Mutating a nanobody against a YopX domain protein

The target was a YopX protein domain-containing protein from a Bacteroidales bacterium, and the sequence shown may be just one domain of it. The site was a patch of strands and neighbouring loops, close to the target's amino terminus, where aromatic and aliphatic side chains lay beside charged ones.

The target sequence: MEKLISWKRGIFSRTYTFYSNSLEIGFLKIGAWSNNAKGSINGKEYEFITKGLFKQETSIIDCKISSIVGTIIYNSWKSKAIIKLVDGTEYNWQYTNFWHTKWSLNKELYFINYKGSCFKGEIVSYISDELLIISGLFISNYYSQKNAAAAVT

The starting binder, a nanobody of 120 residues: QVQLQESGGGLVQAGGSLRLSCAASGSGLRVNVMGWYRQAPGKQRELVAAIFSSGSTIYANSVKGRFTISRDNAANTVYLQMNSLKPEDTAVYYCNVLAPVRGGPDPQYWGQGTQVTVSS

Here is the predicted structure of the unmutated complex.
């Protein structure tokens, strides 16, 4: 069963807001000094904590139980990532077009498809998992910030 | 119960073309996502292309511009037109489909696979 979600972010905001049927259903708030973040959809809250210098990883914490529920592992030179859930399930994250305005998160045919810019976008999900929906946008923001930092050095 | 029937594999010289077909059948069947995966000897299975009920498509970088995925929604059939074939395309190609069901996780079904061999 597919889910249709949109997101918006103001020009000066670090917060993405998620919408379904024009109703606000959640957010992803990026921290000011890090690649850390807090996100929520339908009252399910997660925290994203990024560590490391050269080989960075992001831990995903379920705020309700205060436990790590997954880890994001980056392949920065290919602009890809893997989400490993604590049950051993793995999802691949990748851009799907040259302009990096489309990307997907998938395990086999279980897809979450994203398209958009830094200010707004659309999500078509074939996976009913709020953590994964939020994570796909988090990773796009991670690479957007990392690519911007590389361009100024 | 969903059944998948694949066809169109075989042996072809480099630069040639093949067209794979996969028909999904079952009572009351609706298919959200259809796709092709491939597995070469000694390698992991990898996505080749996916097509969604909306008509949008995703391709692996290695096949963009050479392969075209399409679907016939009325027949629940997915096609893969493979042009400009290279020896590196040699693999077993698997059709798969994601079909929604009421009251549960949407099941995914896999074909038996069809061999594509590209000789140099």
């Amino acid at each position: 069963m597919e889910k249709l979600i949109s997101w918006k972010r103001g020009i000066f905001s670090r917060t993405y807001t998620f919408y379904s049927n024009s109703l606000e259903i959640g957010f992803l708030k990026i921290g000011a000094w890090s690649n850390n973040a807090k996100g929520s959809i339908n009252g399910k809250e997660y925290e994203f904590i990024t560590k490391g210098l050269f080989k960075q990883e992001t831990s995903i914490i379920d705020c309700k139980i205060s436990s790590i529920v997954g880890t994001i592992i980056y392949n920065s030179w290919k602009s890809k990532a893997i989400i490993k859930l604590v049950d051993g399930t793995e999802y691949n994250w990748q851009y799907t077009n040259f302009w990096h305005t489309k990307w997907s998160l998938n395990k086999e045919l279980y897809f979450i498809n994203y398209k958009g810019s830094c200010f707004k976008g659309e999500i078509v999900s074939y996976i009913s998992d709020e953590l994964l929906i939020i994570s796909g946008l988090f990773i796009s923001n991670y690479y957007s910030q990392k690519n911007a930092a590389a361009a100024v050095t | 119960q969903v059944q998948l029937q694949e066809s169109g594999g075989g042996l072809v010289q480099a630069g040639g073309s093949l067209r794979l077909s996969c028909a999904a059948s079952g009572s009351g069947l609706r298919v959200n996502v259809m796709g092709w995966y491939r597995q070469a000897p000694g390698k992991q299975r990898e996505l080749v292309a996916a097509i969604f009920s909306s008509g949008s498509t995703i391709y692996a970088n290695s096949v963009k511009g050479r392969f075209t995925i399409s679907r016939d929604n009325a027949a629940n059939t997915v096609y893969l037109q493979m042009n400009s074939l290279k020896p590196e395309d040699t693999a077993v190609y698997y059709c798969n489909v994601l079909a929604p069901v009421r009251g549960g996780p949407d099941p995914q079904y896999w074909g038996q696979g069809t061999q594509v061999t590209v000789s140099s």

Nothing here was measured; every structure and every effect on binding was predicted. Residues are numbered sequentially along each chain, not by an antibody scheme, and CDR1, CDR2 and CDR3 are the nanobody's binding loops. At each step a script mutated the best binder so far, which we will call the parent sequence.

Step 1. We begin with valine 33 to leucine and glutamine 108 to isoleucine: relative to the parent sequence, predicted binding deteriorated sharply. Val33, in CDR1, had rested against the target's Leu109 and Tyr126. Gln108, in CDR3, had hydrogen-bonded to the target's Glu108 and Leu109 backbone, which isoleucine's side chain cannot do. The variant could not be placed reliably, and neither mutation could be blamed alone. Both were dropped.

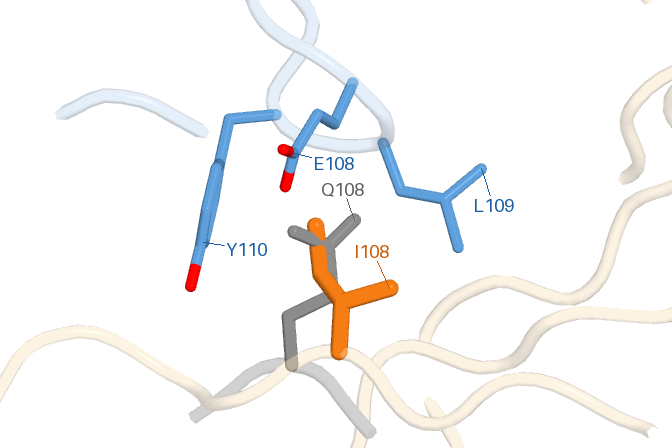
Glutamine 108 to isoleucine beside the target's Glu108, Leu109 and Tyr110, with the old side chain gray, the new one orange and target residues blue. Each close-up shows one of several predicted models, with close polar atoms joined by dashes; the text follows the consensus of the predictions, so the two can differ.

Step 2. For valine 33 to tyrosine with asparagine 96 to valine, the model gave severely impaired binding. Val33 and the CDR3 residue Asn96 had both leaned on the target's Leu109, and now no dependable arrangement emerged. A tyrosine ring may have been too large for valine's place, although this pair alone could not show that. The parent sequence stayed.

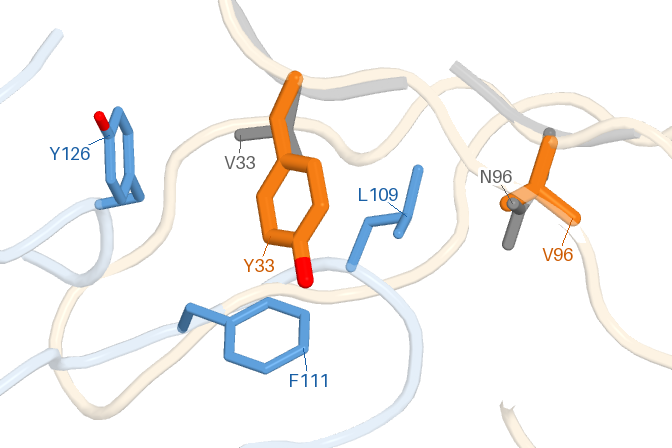
Valine 33 to tyrosine and asparagine 96 to valine, overlaid on the parent's pose near the target's Leu109, Phe111 and Tyr126.

Step 3. The computed verdict on isoleucine 58 to tryptophan with glutamine 108 to histidine was greatly reduced binding. Ile58, in CDR2, had lain against the target's Thr96 and Phe111. Both replacements brought rigid rings where non-aromatic chains had fitted, so crowding was plausible, but the complex was too uncertain to tell us where. Neither was kept.

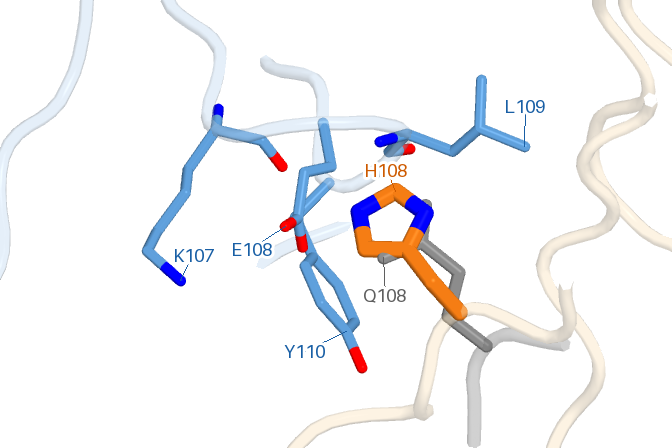
Glutamine 108 to histidine, overlaid on the parent's pose near the target's Lys107, Glu108, Leu109 and Tyr110.

Step 4. Next came serine 53 to proline with glutamine 108 to alanine, and predicted binding fell far below that of the parent sequence. Ser53, in CDR2, had only grazed the target's Glu2 and Tyr126, but proline could have distorted the loop. Alanine gave up most of glutamine's reach toward the target's Leu109 and Tyr110. With no trustworthy placement, the cause stayed open, and the pair was discarded.

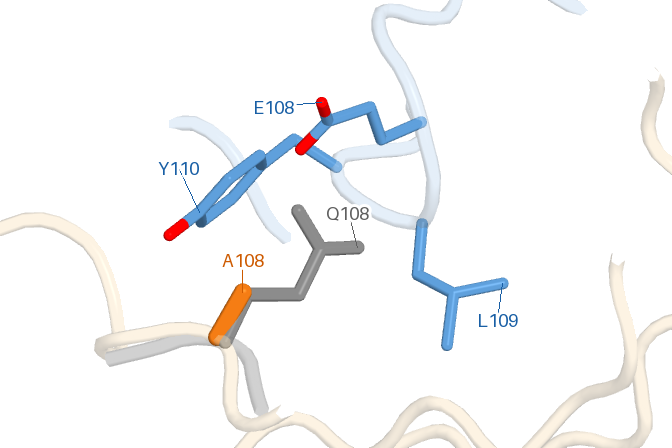
Glutamine 108 to alanine beside the target's Glu108, Leu109 and Tyr110.

Step 5. For methionine 34 to tyrosine with asparagine 96 to valine, the model gave improved binding. Position 34, in CDR1, merely brushed the target's Leu109 before and after. Val96 kept asparagine's contact with that leucine, perhaps offering a better hydrophobic match, and the binder's Ser53 gained a hydrogen bond to the target's Tyr126. We could not divide the credit, and both mutations entered the parent sequence. Since Val96 was tolerated here, Tyr33 became the likelier culprit in step 2.

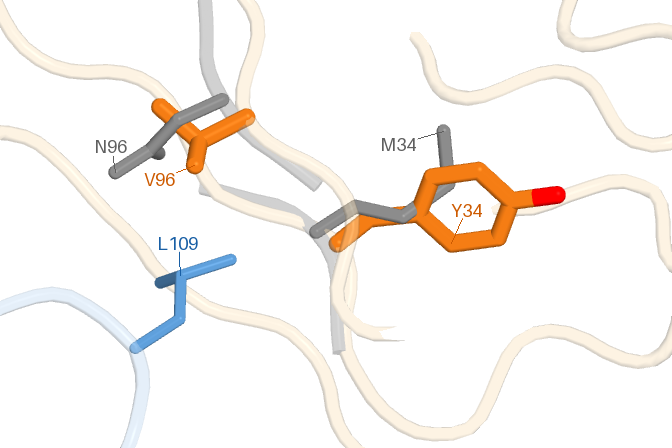
Asparagine 96 to valine and methionine 34 to tyrosine near the target's Leu109.

Step 6. The verdict on asparagine 32 to tyrosine was a large reduction in predicted binding. Asn32, in CDR1, had sat against the target's Tyr126. Two aromatic rings can stack well, but the model found no convincing way to seat this variant, which suggested too little room for another ring. Asparagine stayed.

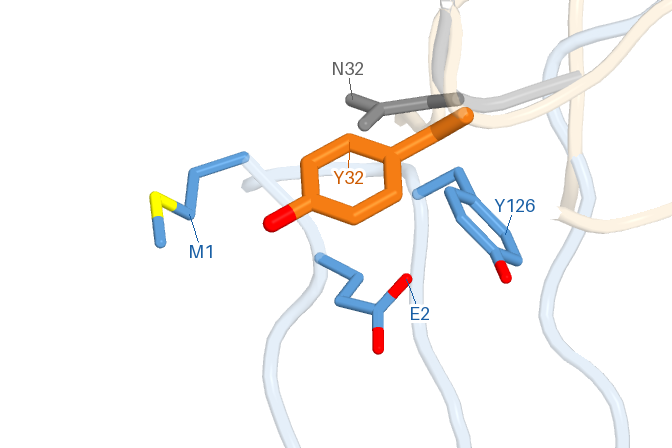
Asparagine 32 to tyrosine, overlaid on the parent's pose near the target's Met1, Glu2 and Tyr126.

Step 7. With aspartate 106 to isoleucine, modelled binding deteriorated greatly. Asp106, in CDR3, had hydrogen-bonded to the backbone of the target's Met1 and, through its own backbone, to the target's Tyr110. The variant's position on the target was unresolved. A branched hydrophobic side chain may have suited this polar spot poorly, or altered the loop's shape, and the mutation was dropped.

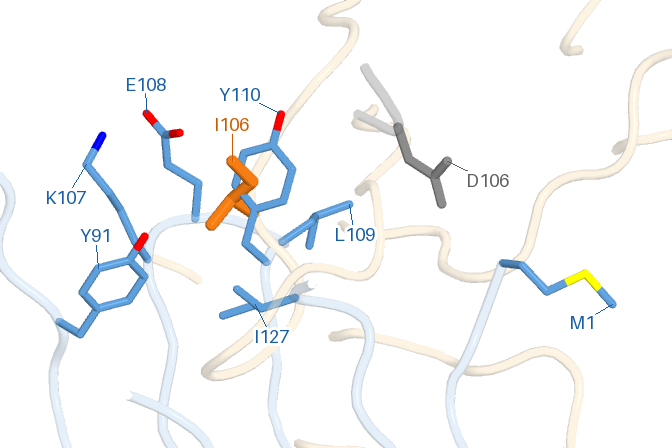
Aspartate 106 to isoleucine, overlaid on the parent's pose among target residues including Met1, Leu109 and Tyr110.

Step 8. For the neighbouring mutation, proline 107 to arginine, the model gave improved binding. Both side chains made only glancing contact with the target's Tyr110. Meanwhile the binder's Ala50 lost its contact with the target's Phe111, and Asp106 lost its backbone hydrogen bond to that Tyr110. So the contacts did not explain the gain; removing proline may have let CDR3 settle differently. Arg107 joined the parent sequence.

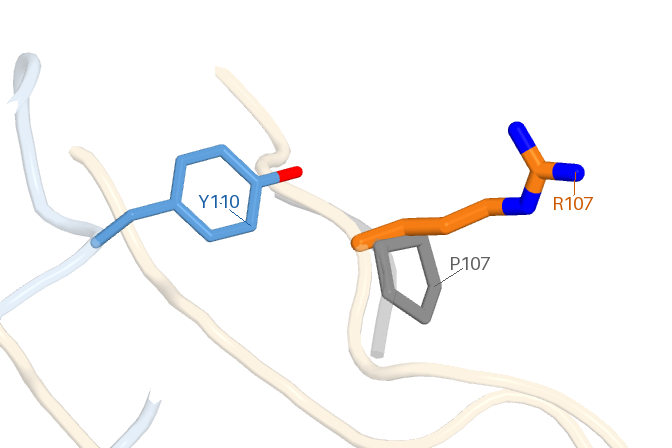
Proline 107 to arginine beside the target's Tyr110.

Step 9. The verdict on isoleucine 58 to alanine was reduced binding in the prediction. Isoleucine had reached the target's Thr96 and Phe111, whereas alanine held no lasting contact with the target. A methyl group was presumably too short to cover that part of the surface. We kept Ile58.

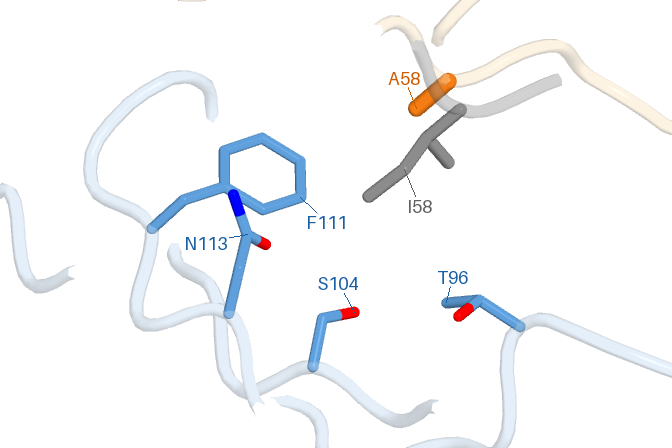
Isoleucine 58 to alanine near the target's Thr96, Ser104, Phe111 and Asn113.

Step 10. With phenylalanine 52 to threonine, predicted binding deteriorated steeply. This CDR2 ring had spanned the target's Phe111, Asn113 and Tyr126, and threonine retained only Tyr126. The binder's Val33 and Ala50 picked up contacts with Phe111, but these apparently could not replace a broad, flat side chain between the target's aromatics. Phe52 remained.

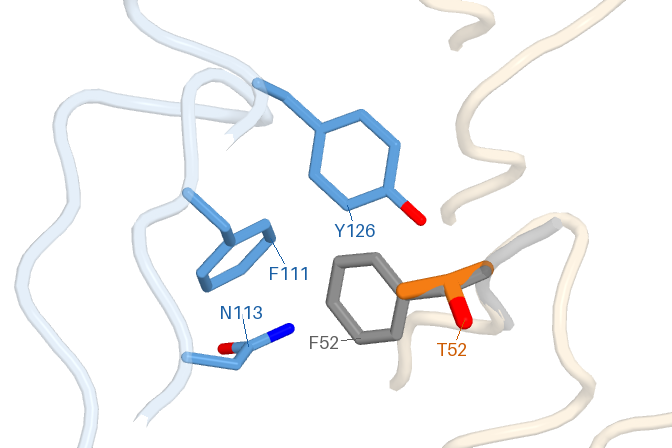
Phenylalanine 52 to threonine among the target's Phe111, Asn113 and Tyr126.

Step 11. For serine 54 to isoleucine, also in CDR2, the model gave improved binding. Serine had skimmed the target's Glu2 and Tyr126, while isoleucine reached the target's Val124, a natural hydrophobic partner. Next door, the binder's Ser53 gained a backbone hydrogen bond to Tyr126. The new packing may thus have steadied the loop as well, and Ile54 was carried into the parent sequence.

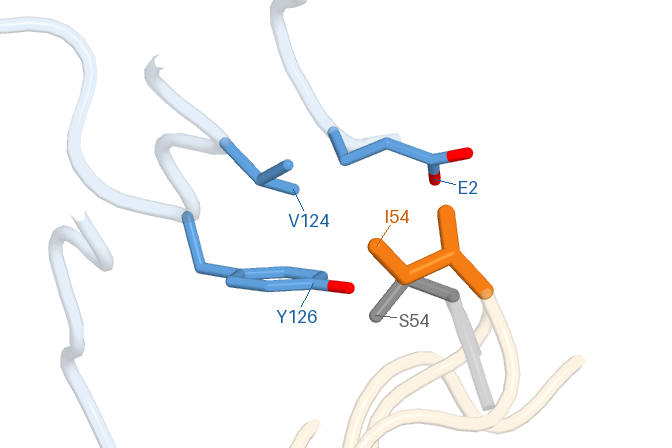
Serine 54 to isoleucine near the target's Glu2, Val124 and Tyr126.

Step 12. The verdict on serine 53 to glutamine was much weaker predicted binding. By now Ser53 hydrogen-bonded to the target's Glu2 and Tyr126, with its backbone also bonding to Tyr126. Glutamine made only faint contact with either. It is polar too, but its longer chain probably put the bonding groups in the wrong place. Serine stayed.

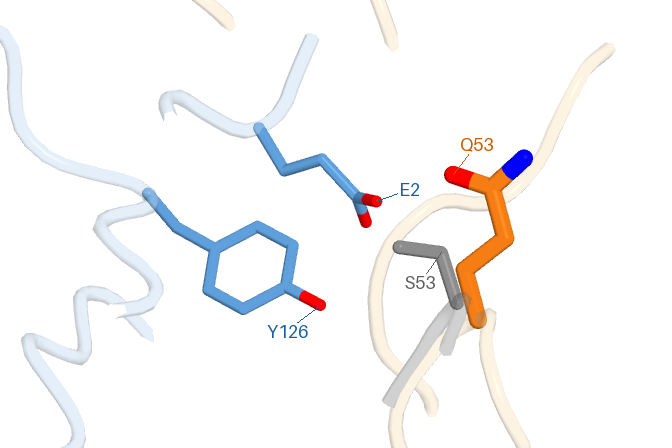
Serine 53 to glutamine beside the target's Glu2 and Tyr126.

Step 13. With serine 53 to arginine, computed binding deteriorated, though less severely. You might expect arginine to pair with the target's Glu2, but it hardly met that residue or Tyr126, and serine's hydrogen bonds were lost. As with glutamine, a long side chain seemed unable to do the job of a short hydroxyl. The parent sequence was unchanged.

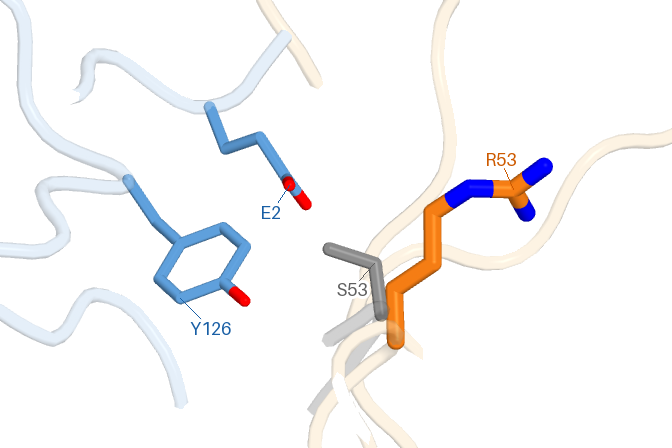
Serine 53 to arginine beside the target's Glu2 and Tyr126.

Step 14. For phenylalanine 52 to asparagine with leucine 98 to isoleucine, the model gave heavily impaired binding. Leu98, in CDR3, had nestled against the target's Leu109 and Tyr110, and no credible complex showed what isoleucine did there. After step 10, losing the Phe52 ring seemed explanation enough, although the second mutation may have contributed. Both were set aside.

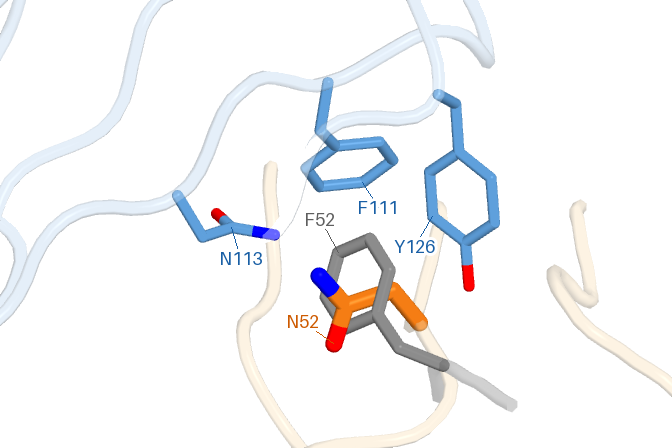
Phenylalanine 52 to asparagine among the target's Phe111, Asn113 and Tyr126.

Step 15. The verdict on phenylalanine 52 to isoleucine with aspartate 106 to tyrosine was far poorer predicted binding. Ile52 kept the target's Phe111 and Asn113 but lost Tyr126. Where Asp106 by now only brushed the target's Met1 and Tyr110, tyrosine lay against Met1 and Tyr126 and hydrogen-bonded to the Glu2 backbone. The binder's Ala50 and Leu98 also gained contacts, but Ser53 lost its bond to Glu2 and its backbone bond to Tyr126. The additions apparently did not offset the disturbance to CDR2, and neither mutation was kept.

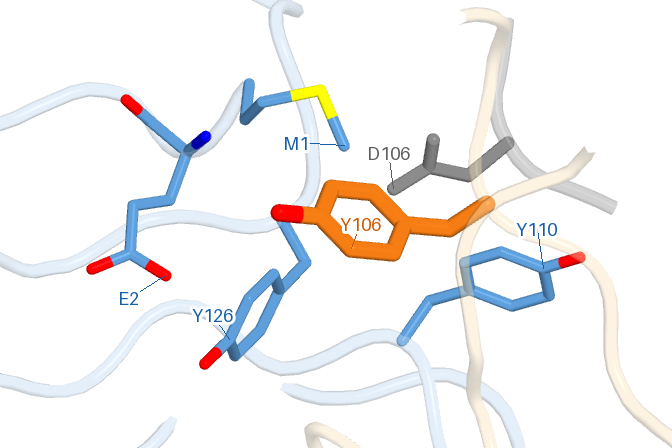
Aspartate 106 to tyrosine near the target's Met1, Glu2, Tyr110 and Tyr126.

Step 16. With glutamine 108 to leucine, predicted binding persisted about unchanged. Leucine gave up the hydrogen bonds to the target's Glu108 and Leu109 but fitted against both residues and Tyr110. The binder's Asp106 regained its backbone bond to that Tyr110, while the binder's Trp110 lost contact with Glu108. Glutamine's bonds therefore looked replaceable, a caution against blaming their loss for steps 1, 3 and 4. With no clear gain, Gln108 stayed.

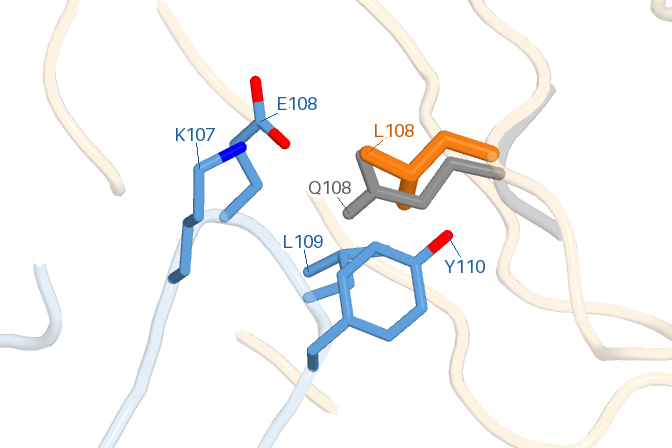
Glutamine 108 to leucine beside the target's Lys107, Glu108, Leu109 and Tyr110.

The best design overall was the one from step 11, carrying methionine 34 to tyrosine, serine 54 to isoleucine, asparagine 96 to valine and proline 107 to arginine. Its interface was modelled with confidence, and its predicted binding was far better than at the start.

The final sequence: QVQLQESGGGLVQAGGSLRLSCAASGSGLRVNVYGWYRQAPGKQRELVAAIFSIGSTIYANSVKGRFTISRDNAANTVYLQMNSLKPEDTAVYYCVVLAPVRGGPDRQYWGQGTQVTVSS

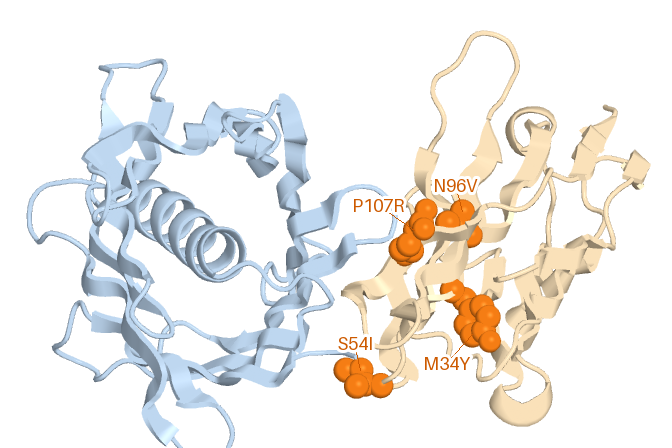
The whole final complex, with the target pale blue, the binder pale orange and side chains that differ from the start as orange spheres.

So what did this target want? The predictions favored a tightly fitted CDR2: an aromatic ring at 52 across the target's Phe111, Asn113 and Tyr126, a small hydroxyl at 53 for Glu2 and Tyr126, and isoleucines at 54 and 58 reaching Val124 and Phe111, respectively. Around the target's Leu109, the favored design placed modest hydrophobic side chains, Val33, Val96 and Leu98. The target's Glu108 was met by the binder's framework, through Tyr37, Trp110 and a salt bridge from Arg45, while the binder's Lys64 bonded to the target's Thr96 backbone. Binder position 108 accepted glutamine or leucine, and 107 did better with arginine than proline.

The predictions argued against giving up the ring at 52, lengthening 53, shortening 58, or putting tyrosine at 32 or isoleucine at 106. Larger side chains at 33 also looked unpromising, though they were tried only alongside other mutations.